The site on this Streptomyces SH3 domain-containing protein poses a mixed chemical problem: a binder must satisfy the backbone of an exposed strand while fitting neighbouring loops that carry prolines, small residues and arginine. The binder is a nanobody, and all its structures and outcomes here come from computer predictions assessed at the interface, not from measurements.

Target sequence: MHLTRRLFTTAAAFVLATALSTAPPAAAAPTASAPCTSMWKAAHKVAVRKPAGNEGPVATTASPLVRYLRRGEKVRSCVVAIGRGGRSAYQECGGGSQWRIVLGGQVPARCLKRARP

Starting nanobody: QVQLQESGGGLVQAGGSLRLSCTTSGRTSSIKAVSWFRQAPGEEREFVGAIKLSRSTLYYADSVKGRFTISRDNAKNTFYLQMNSLKTEDTAVYYCAAIRGRGPIFIIDEYYYWGQGTQVTVSS

Structure prediction before any mutation:
Amino acid sequence: MHLTRRLFTTAAAFVLATALSTAPPAAAAPTASAPCTSMWKAAHKVAVRKPAGNEGPVATTASPLVRYLRRGEKVRSCVVAIGRGGRSAYQECGGGSQWRIVLGGQVPARCLKRARP
Amino acid sequence: QVQLQESGGGLVQAGGSLRLSCTTSGRTSSIKAVSWFRQAPGEEREFVGAIKLSRSTLYYADSVKGRFTISRDNAKNTFYLQMNSLKTEDTAVYYCAAIRGRGPIFIIDEYYYWGQGTQVTVSS
Repeated sequence: MHLTRRLFTTAAAFVLATALSTAPPAAAAPTASAPCTSMWKAAHKVAVRKPAGNEGPVATTASPLVRYLRRGEKVRSCVVAIGRGGRSAYQECGGGSQWRIVLGGQVPARCLKRARP
Repeated sequence: QVQLQESGGGLVQAGGSLRLSCTTSGRTSSIKAVSWFRQAPGEEREFVGAIKLSRSTLYYADSVKGRFTISRDNAKNTFYLQMNSLKTEDTAVYYCAAIRGRGPIFIIDEYYYWGQGTQVTVSS
């Protein structure tokens, strides 16, 4: 038996029993992602920048401006991009090279403080 | 087609470490990014981190930044998730996934290739 080739035999339980071990949750889960609920607040006006097509995927202080966050503006973000210094480095807000991913672009991570949802 | 296979899951005490592997095979030259996602029971699948292959650019969810590290071994077509300082909240099934296009790496719907998942259980 084996599973042979032409089957169905069944009852073979075989197949369906093993299918039971592959619980539906794994199959259904790919269509949804956990919502980001973490909020971050700008202590002062901060540029949101998006890397140009000829730049790497982490923003720099020279990357195209998309918009400004106003002082006190809250944005949702759950992800940071890890810059390696060099062009990704910024001196603002105590300096760093990590960029927080927000709607529309990236902000120097040290320019935002965690805020209540 | 691209095939992904995770390994290295298991049971570990809180504060401990574990390294997951994601081995890629098939038409791997078309992959632009590899990401890790996780799903706890009763929760939606959440982004953990990613590596964008063109410059090995790293991205981490806040929940794991500073504790988890993604790395790559080109010779073995393998990506690693090193998980340190594990917490009970890290208990989940961990999935690796791959994107071929230039879509956003944080959006689950942009990932067409998925591994089967590996269970990580962190006991207190």

Numbering runs sequentially along each chain rather than by an antibody scheme, and residues belong to the binder unless marked as the target's. At the start, L58, Y60 and D62 form backbone hydrogen bonds with target I82, V80 and C78, respectively. F47 and F106 cover target V79, while E44, R45 and I108 meet the target loop spanning P30 to A34.

## Variant 1: I108E

I108E, in CDR3, is predicted to bind far worse than the start. Isoleucine rests against target P30, A32 and S33, whereas with glutamate the complex cannot be modelled reliably. The likely cost is placing a charge against a loop with no countercharge. The start remains the running best.

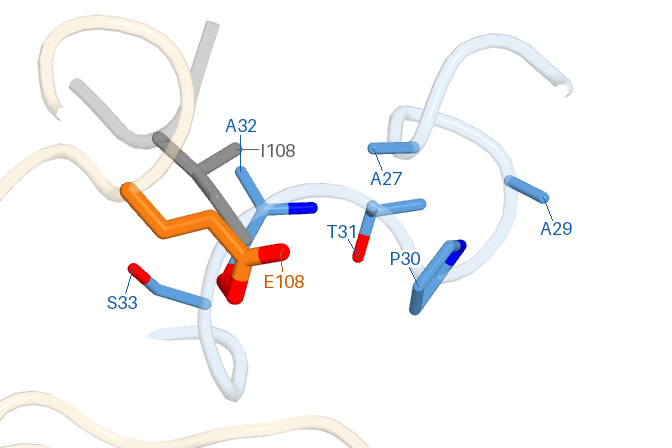
I108E beside target A29 to S33, with the old side chain gray, the new one orange and target residues blue. In every panel, a dashed line is a polar contact in that particular model; the description keeps to bonds found in a majority of the models.

## Variant 2: T57W

T57W, in CDR2, is predicted to boost binding. Threonine touches target P57; tryptophan reaches target V58 and R84, and neighbouring S56 gains a backbone hydrogen bond to that arginine. The broad indole plausibly suits both the valine and the long arginine side chain. This variant becomes the running best.

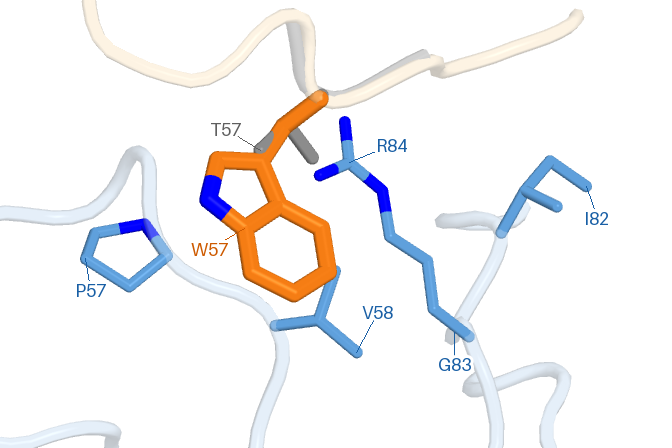
T57W with target P57, V58 and R84.

## Variant 3: I108A

With I108A, predicted binding is reduced. Alanine makes a backbone hydrogen bond to target S33 but gives up isoleucine's packing along that loop, and E44 loses its hydrogen bond to the backbone of target A34. These losses appear to outweigh the new bond, and I108 stays.

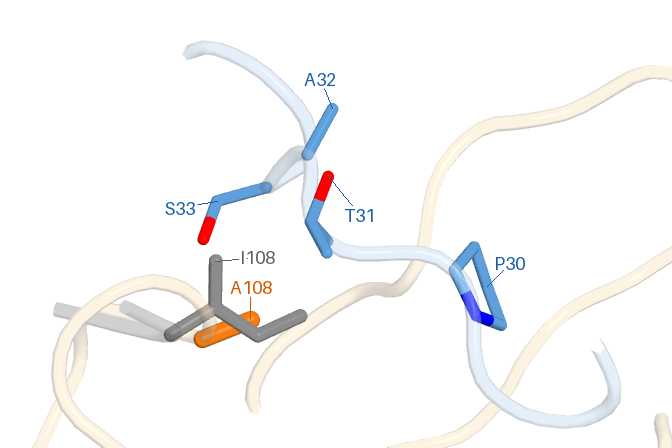
I108A beside target P30 to S33.

## Variant 4: L58V

L58V, in CDR2, brings a large predicted loss. Leucine both lies against target I82 and pairs with its backbone; the valine variant yields no dependable binding geometry. A shorter side chain that branches next to the backbone may fit this pairing poorly. L58 is retained.

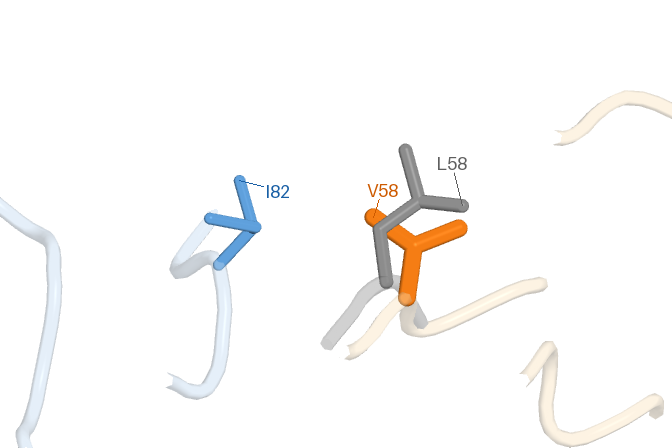
L58V next to target I82.

## Variant 5: W57I and P104N

Together, W57I and P104N make a much poorer predicted binder, with no trustworthy placement on the target. One removes the ring that meets target V58 and R84. The other replaces a CDR3 proline that has no consistent target contact but may shape its loop. Either could be responsible, and neither is kept.

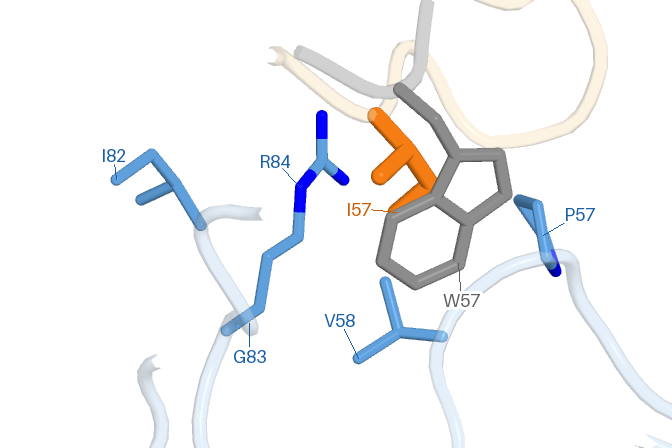
W57I with target P57, V58 and R84.

## Variant 6: Y59F and D109N

Combining Y59F with D109N greatly improves predicted binding. In CDR2, phenylalanine keeps tyrosine's contact with target A81 and adds target P57. In CDR3, asparagine grazes target P30 and T31, where aspartate has no lasting contact. E44 loses its hydrogen bond to target A34.

Shedding a hydroxyl and a charge may make these largely nonpolar patches easier to cover, though the two contributions cannot be separated. Both mutations enter the running best.

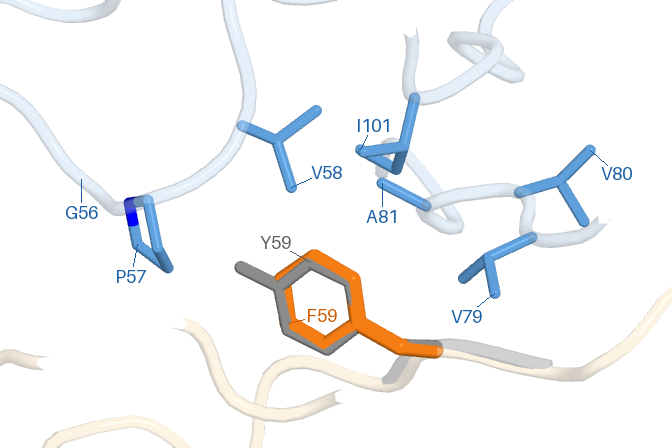
Y59F among target P57, V58, V79, A81 and I101.

## Variant 7: I108A

On this background, I108A leaves predicted binding essentially unchanged. Packing shifts from target P30, A32 and S33 to target T31 and S33, with a backbone hydrogen bond to the latter. R45 and W114 lose contact with target P30, but N109 pairs with the backbone of target T31. That bond may explain why alanine is now tolerated. The running best keeps I108.

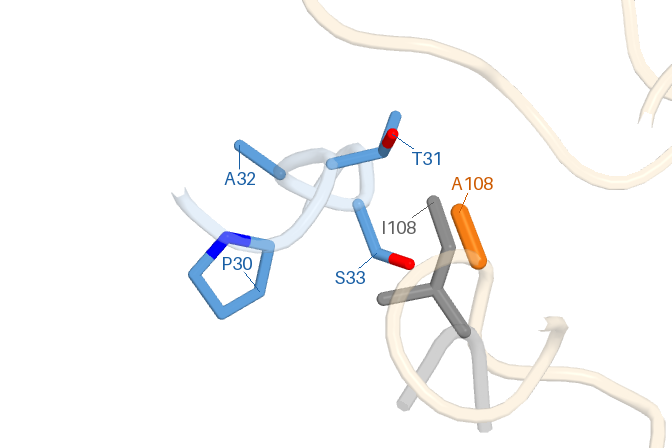
I108A against target P30, T31, A32 and S33.

## Variant 8: K52F

K52F, in CDR2, gives a predicted gain. Both side chains contact target P57, but an aromatic face probably suits the proline ring better than a flexible, charged chain does. Nearby packing also spreads, with W57 reaching target G83 and F59 reaching target V58 and V79. K52F is carried forward.

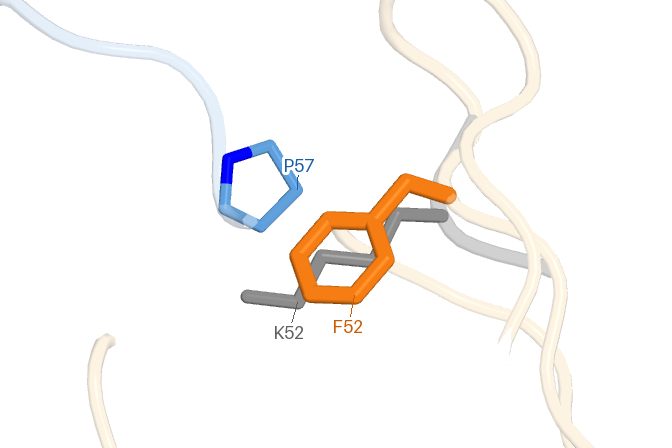
K52F beside target P57.

## Variant 9: R55N

R55N, in CDR2, is predicted to bind about as well as the running best. Asparagine preserves the backbone hydrogen bond to target R84 and removes a positive charge close to it. The repulsion may be weak, perhaps because water screens it. R55 stays.

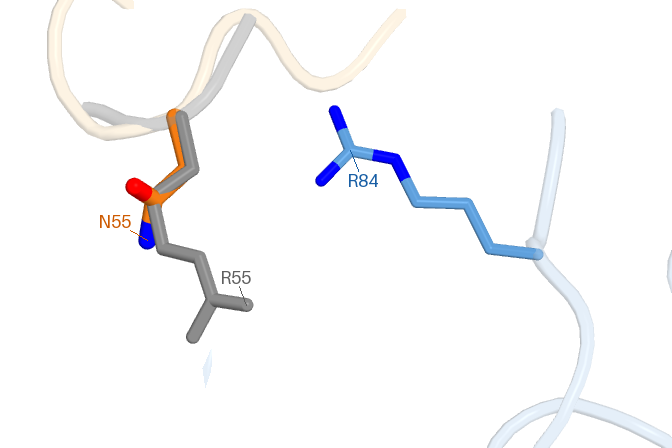
R55N next to target R84.

## Variant 10: L58K

Predicted binding holds steady with L58K. Like leucine, lysine pairs with the backbone of target I82 and packs against that residue, although W114 loses contact with target A29. Its hydrocarbon stem seems to substitute for leucine where valine cannot, suggesting that reach or branching matters more than overall hydrophobicity. The mutation is not adopted.

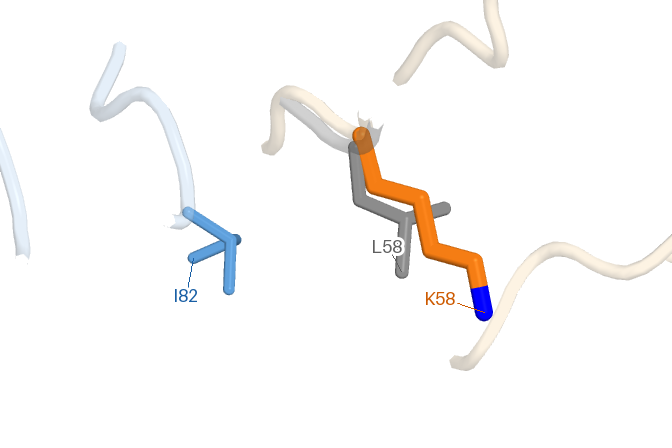
L58K alongside target I82.

## Variant 11: S56G and F59T

S56G with F59T is predicted to diminish binding sharply. Glycine retains serine's backbone hydrogen bond to target R84. Threonine, however, touches only target A81, whereas phenylalanine also spans target P57, V58, V79 and I101. This shrunken hydrophobic contact is the likelier cause, though the pair does not isolate it. Both mutations are dropped.

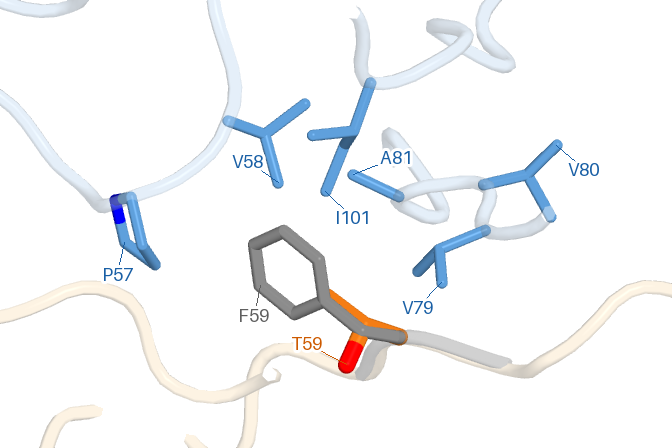
F59T among target P57, V58, V79, A81 and I101.

## Variant 12: F52R

The F52R variant is a poorer predicted binder. Arginine still meets target P57, but W57 loses target G83, and F59 loses target V79 and I101. As with lysine, a flexible cation here seems to support the surrounding packing less well than a ring. F52 remains.

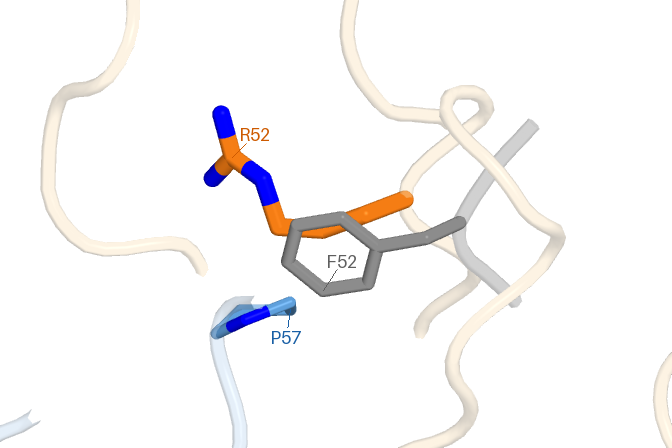
F52R beside target P57.

## Variant 13: Y111R

Y111R, in CDR3, makes no appreciable difference to predicted binding. Tyrosine only brushes target A29, and arginine finds no stable partner, as expected of a peripheral position. Elsewhere, E44 gains contact with target A32 and I108 a backbone hydrogen bond to target S33, while W114 leaves target A29. The running best stands.

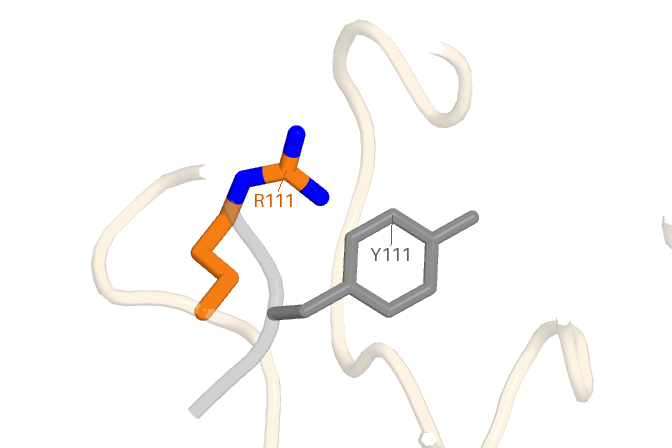
Y111R, with the old binder overlaid on the new pose and no target residue near enough to draw.

## Variant 14: F59M

F59M leaves predicted binding about level. Methionine keeps target P57, A81 and I101 while giving up target V58 and V79, and W114 loses target A29. A sizeable nonpolar side chain thus appears sufficient here, even without a ring. F59 is kept.

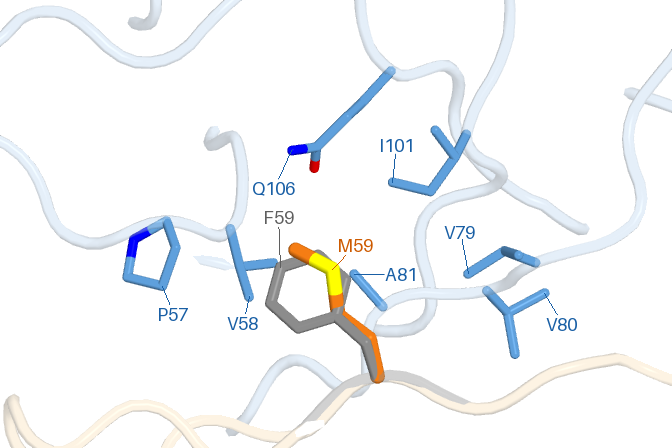
F59M with target P57, V58, V79, A81 and I101.

## Variant 15: I108A

With F52 now present, I108A brings neither a clear predicted gain nor a loss. Alanine again trades target P30 and A32 for target T31 and a backbone hydrogen bond to target S33. W114 loses target P30, but E44 touches target A32, and R45 and N109 pair with the backbones of target A32 and T31. Backbone bonding plausibly offsets the lost packing. I108 stays.

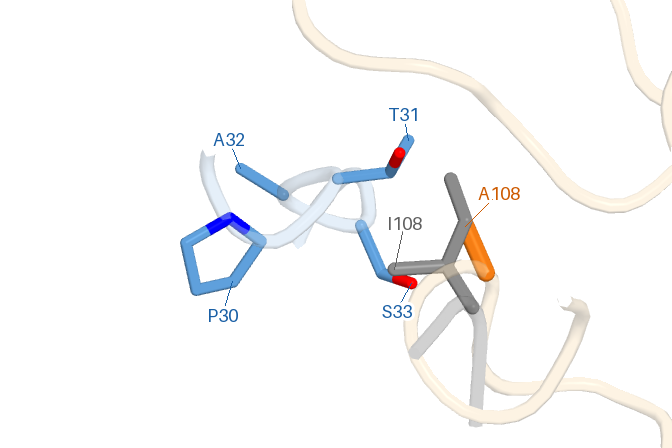
I108A along the target loop from P30 to S33.

## Variant 16: S56G and I108A

Pairing S56G with I108A leaves predicted binding much the same. Glycine preserves the backbone hydrogen bond to target R84, and alanine again settles against target T31 and S33. E44 gains target A32 and N109 bonds to target T31, while W114 loses target A29 and P30. Since I108A alone is neutral on this background, S56G appears harmless, which further implicates F59T in variant 11. Neither mutation is adopted.

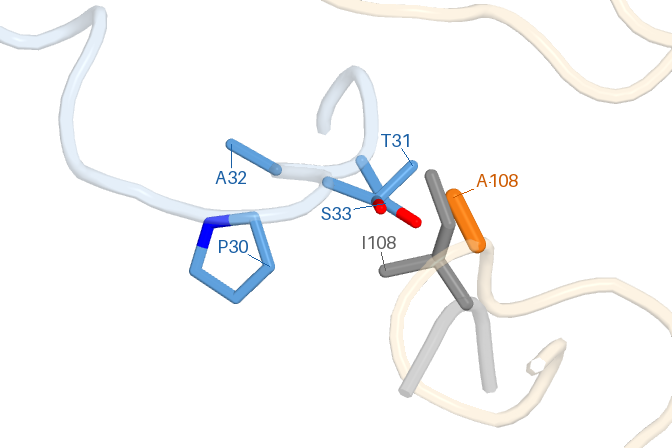
I108A near target P30, T31, A32 and S33.

## What the target wants

The best design overall is variant 8, which carries K52F, T57W, Y59F and D109N. It has a confidently modelled interface and is predicted to bind far better than the start.

Final sequence: QVQLQESGGGLVQAGGSLRLSCTTSGRTSSIKAVSWFRQAPGEEREFVGAIFLSRSWLFYADSVKGRFTISRDNAKNTFYLQMNSLKTEDTAVYYCAAIRGRGPIFIINEYYYWGQGTQVTVSS

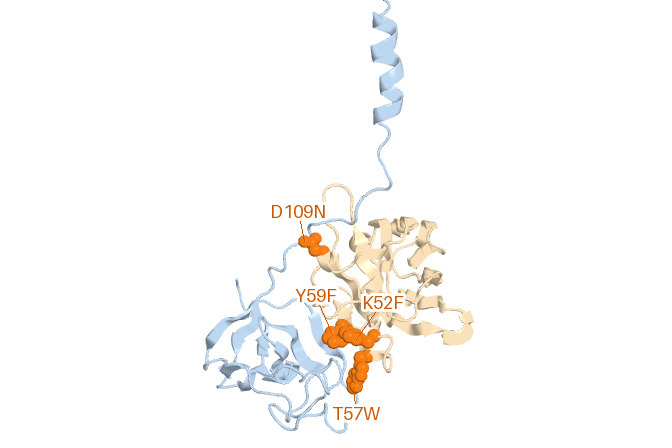
The final complex, with the target pale blue, the binder pale orange and side chains that differ from the start as orange spheres.

The predictions favor backbone pairing flanked by broad nonpolar contact. L58, Y60 and D62 pair with target I82, V80 and C78. F47 and F106 cover target V79, D62 forms a salt bridge with target R100, and K65 hydrogen bonds to target Q98, though no variant tests these four side chains.

In CDR2, the favored choices are phenylalanine at 52 against target P57, tryptophan at 57 across target V58 and R84, and phenylalanine or methionine at 59 over target A81 and I101. Position 58 accepts leucine or lysine, both unbranched near the backbone. In CDR3, isoleucine suits 108, with alanine tolerated once F59 and N109 are present. Positions 55, 56 and 111 appear more permissive.

The predictions argue against a positive charge at 52, short beta-branched residues at 58 and probably 59, glutamate at 108, and the combination of W57I with P104N.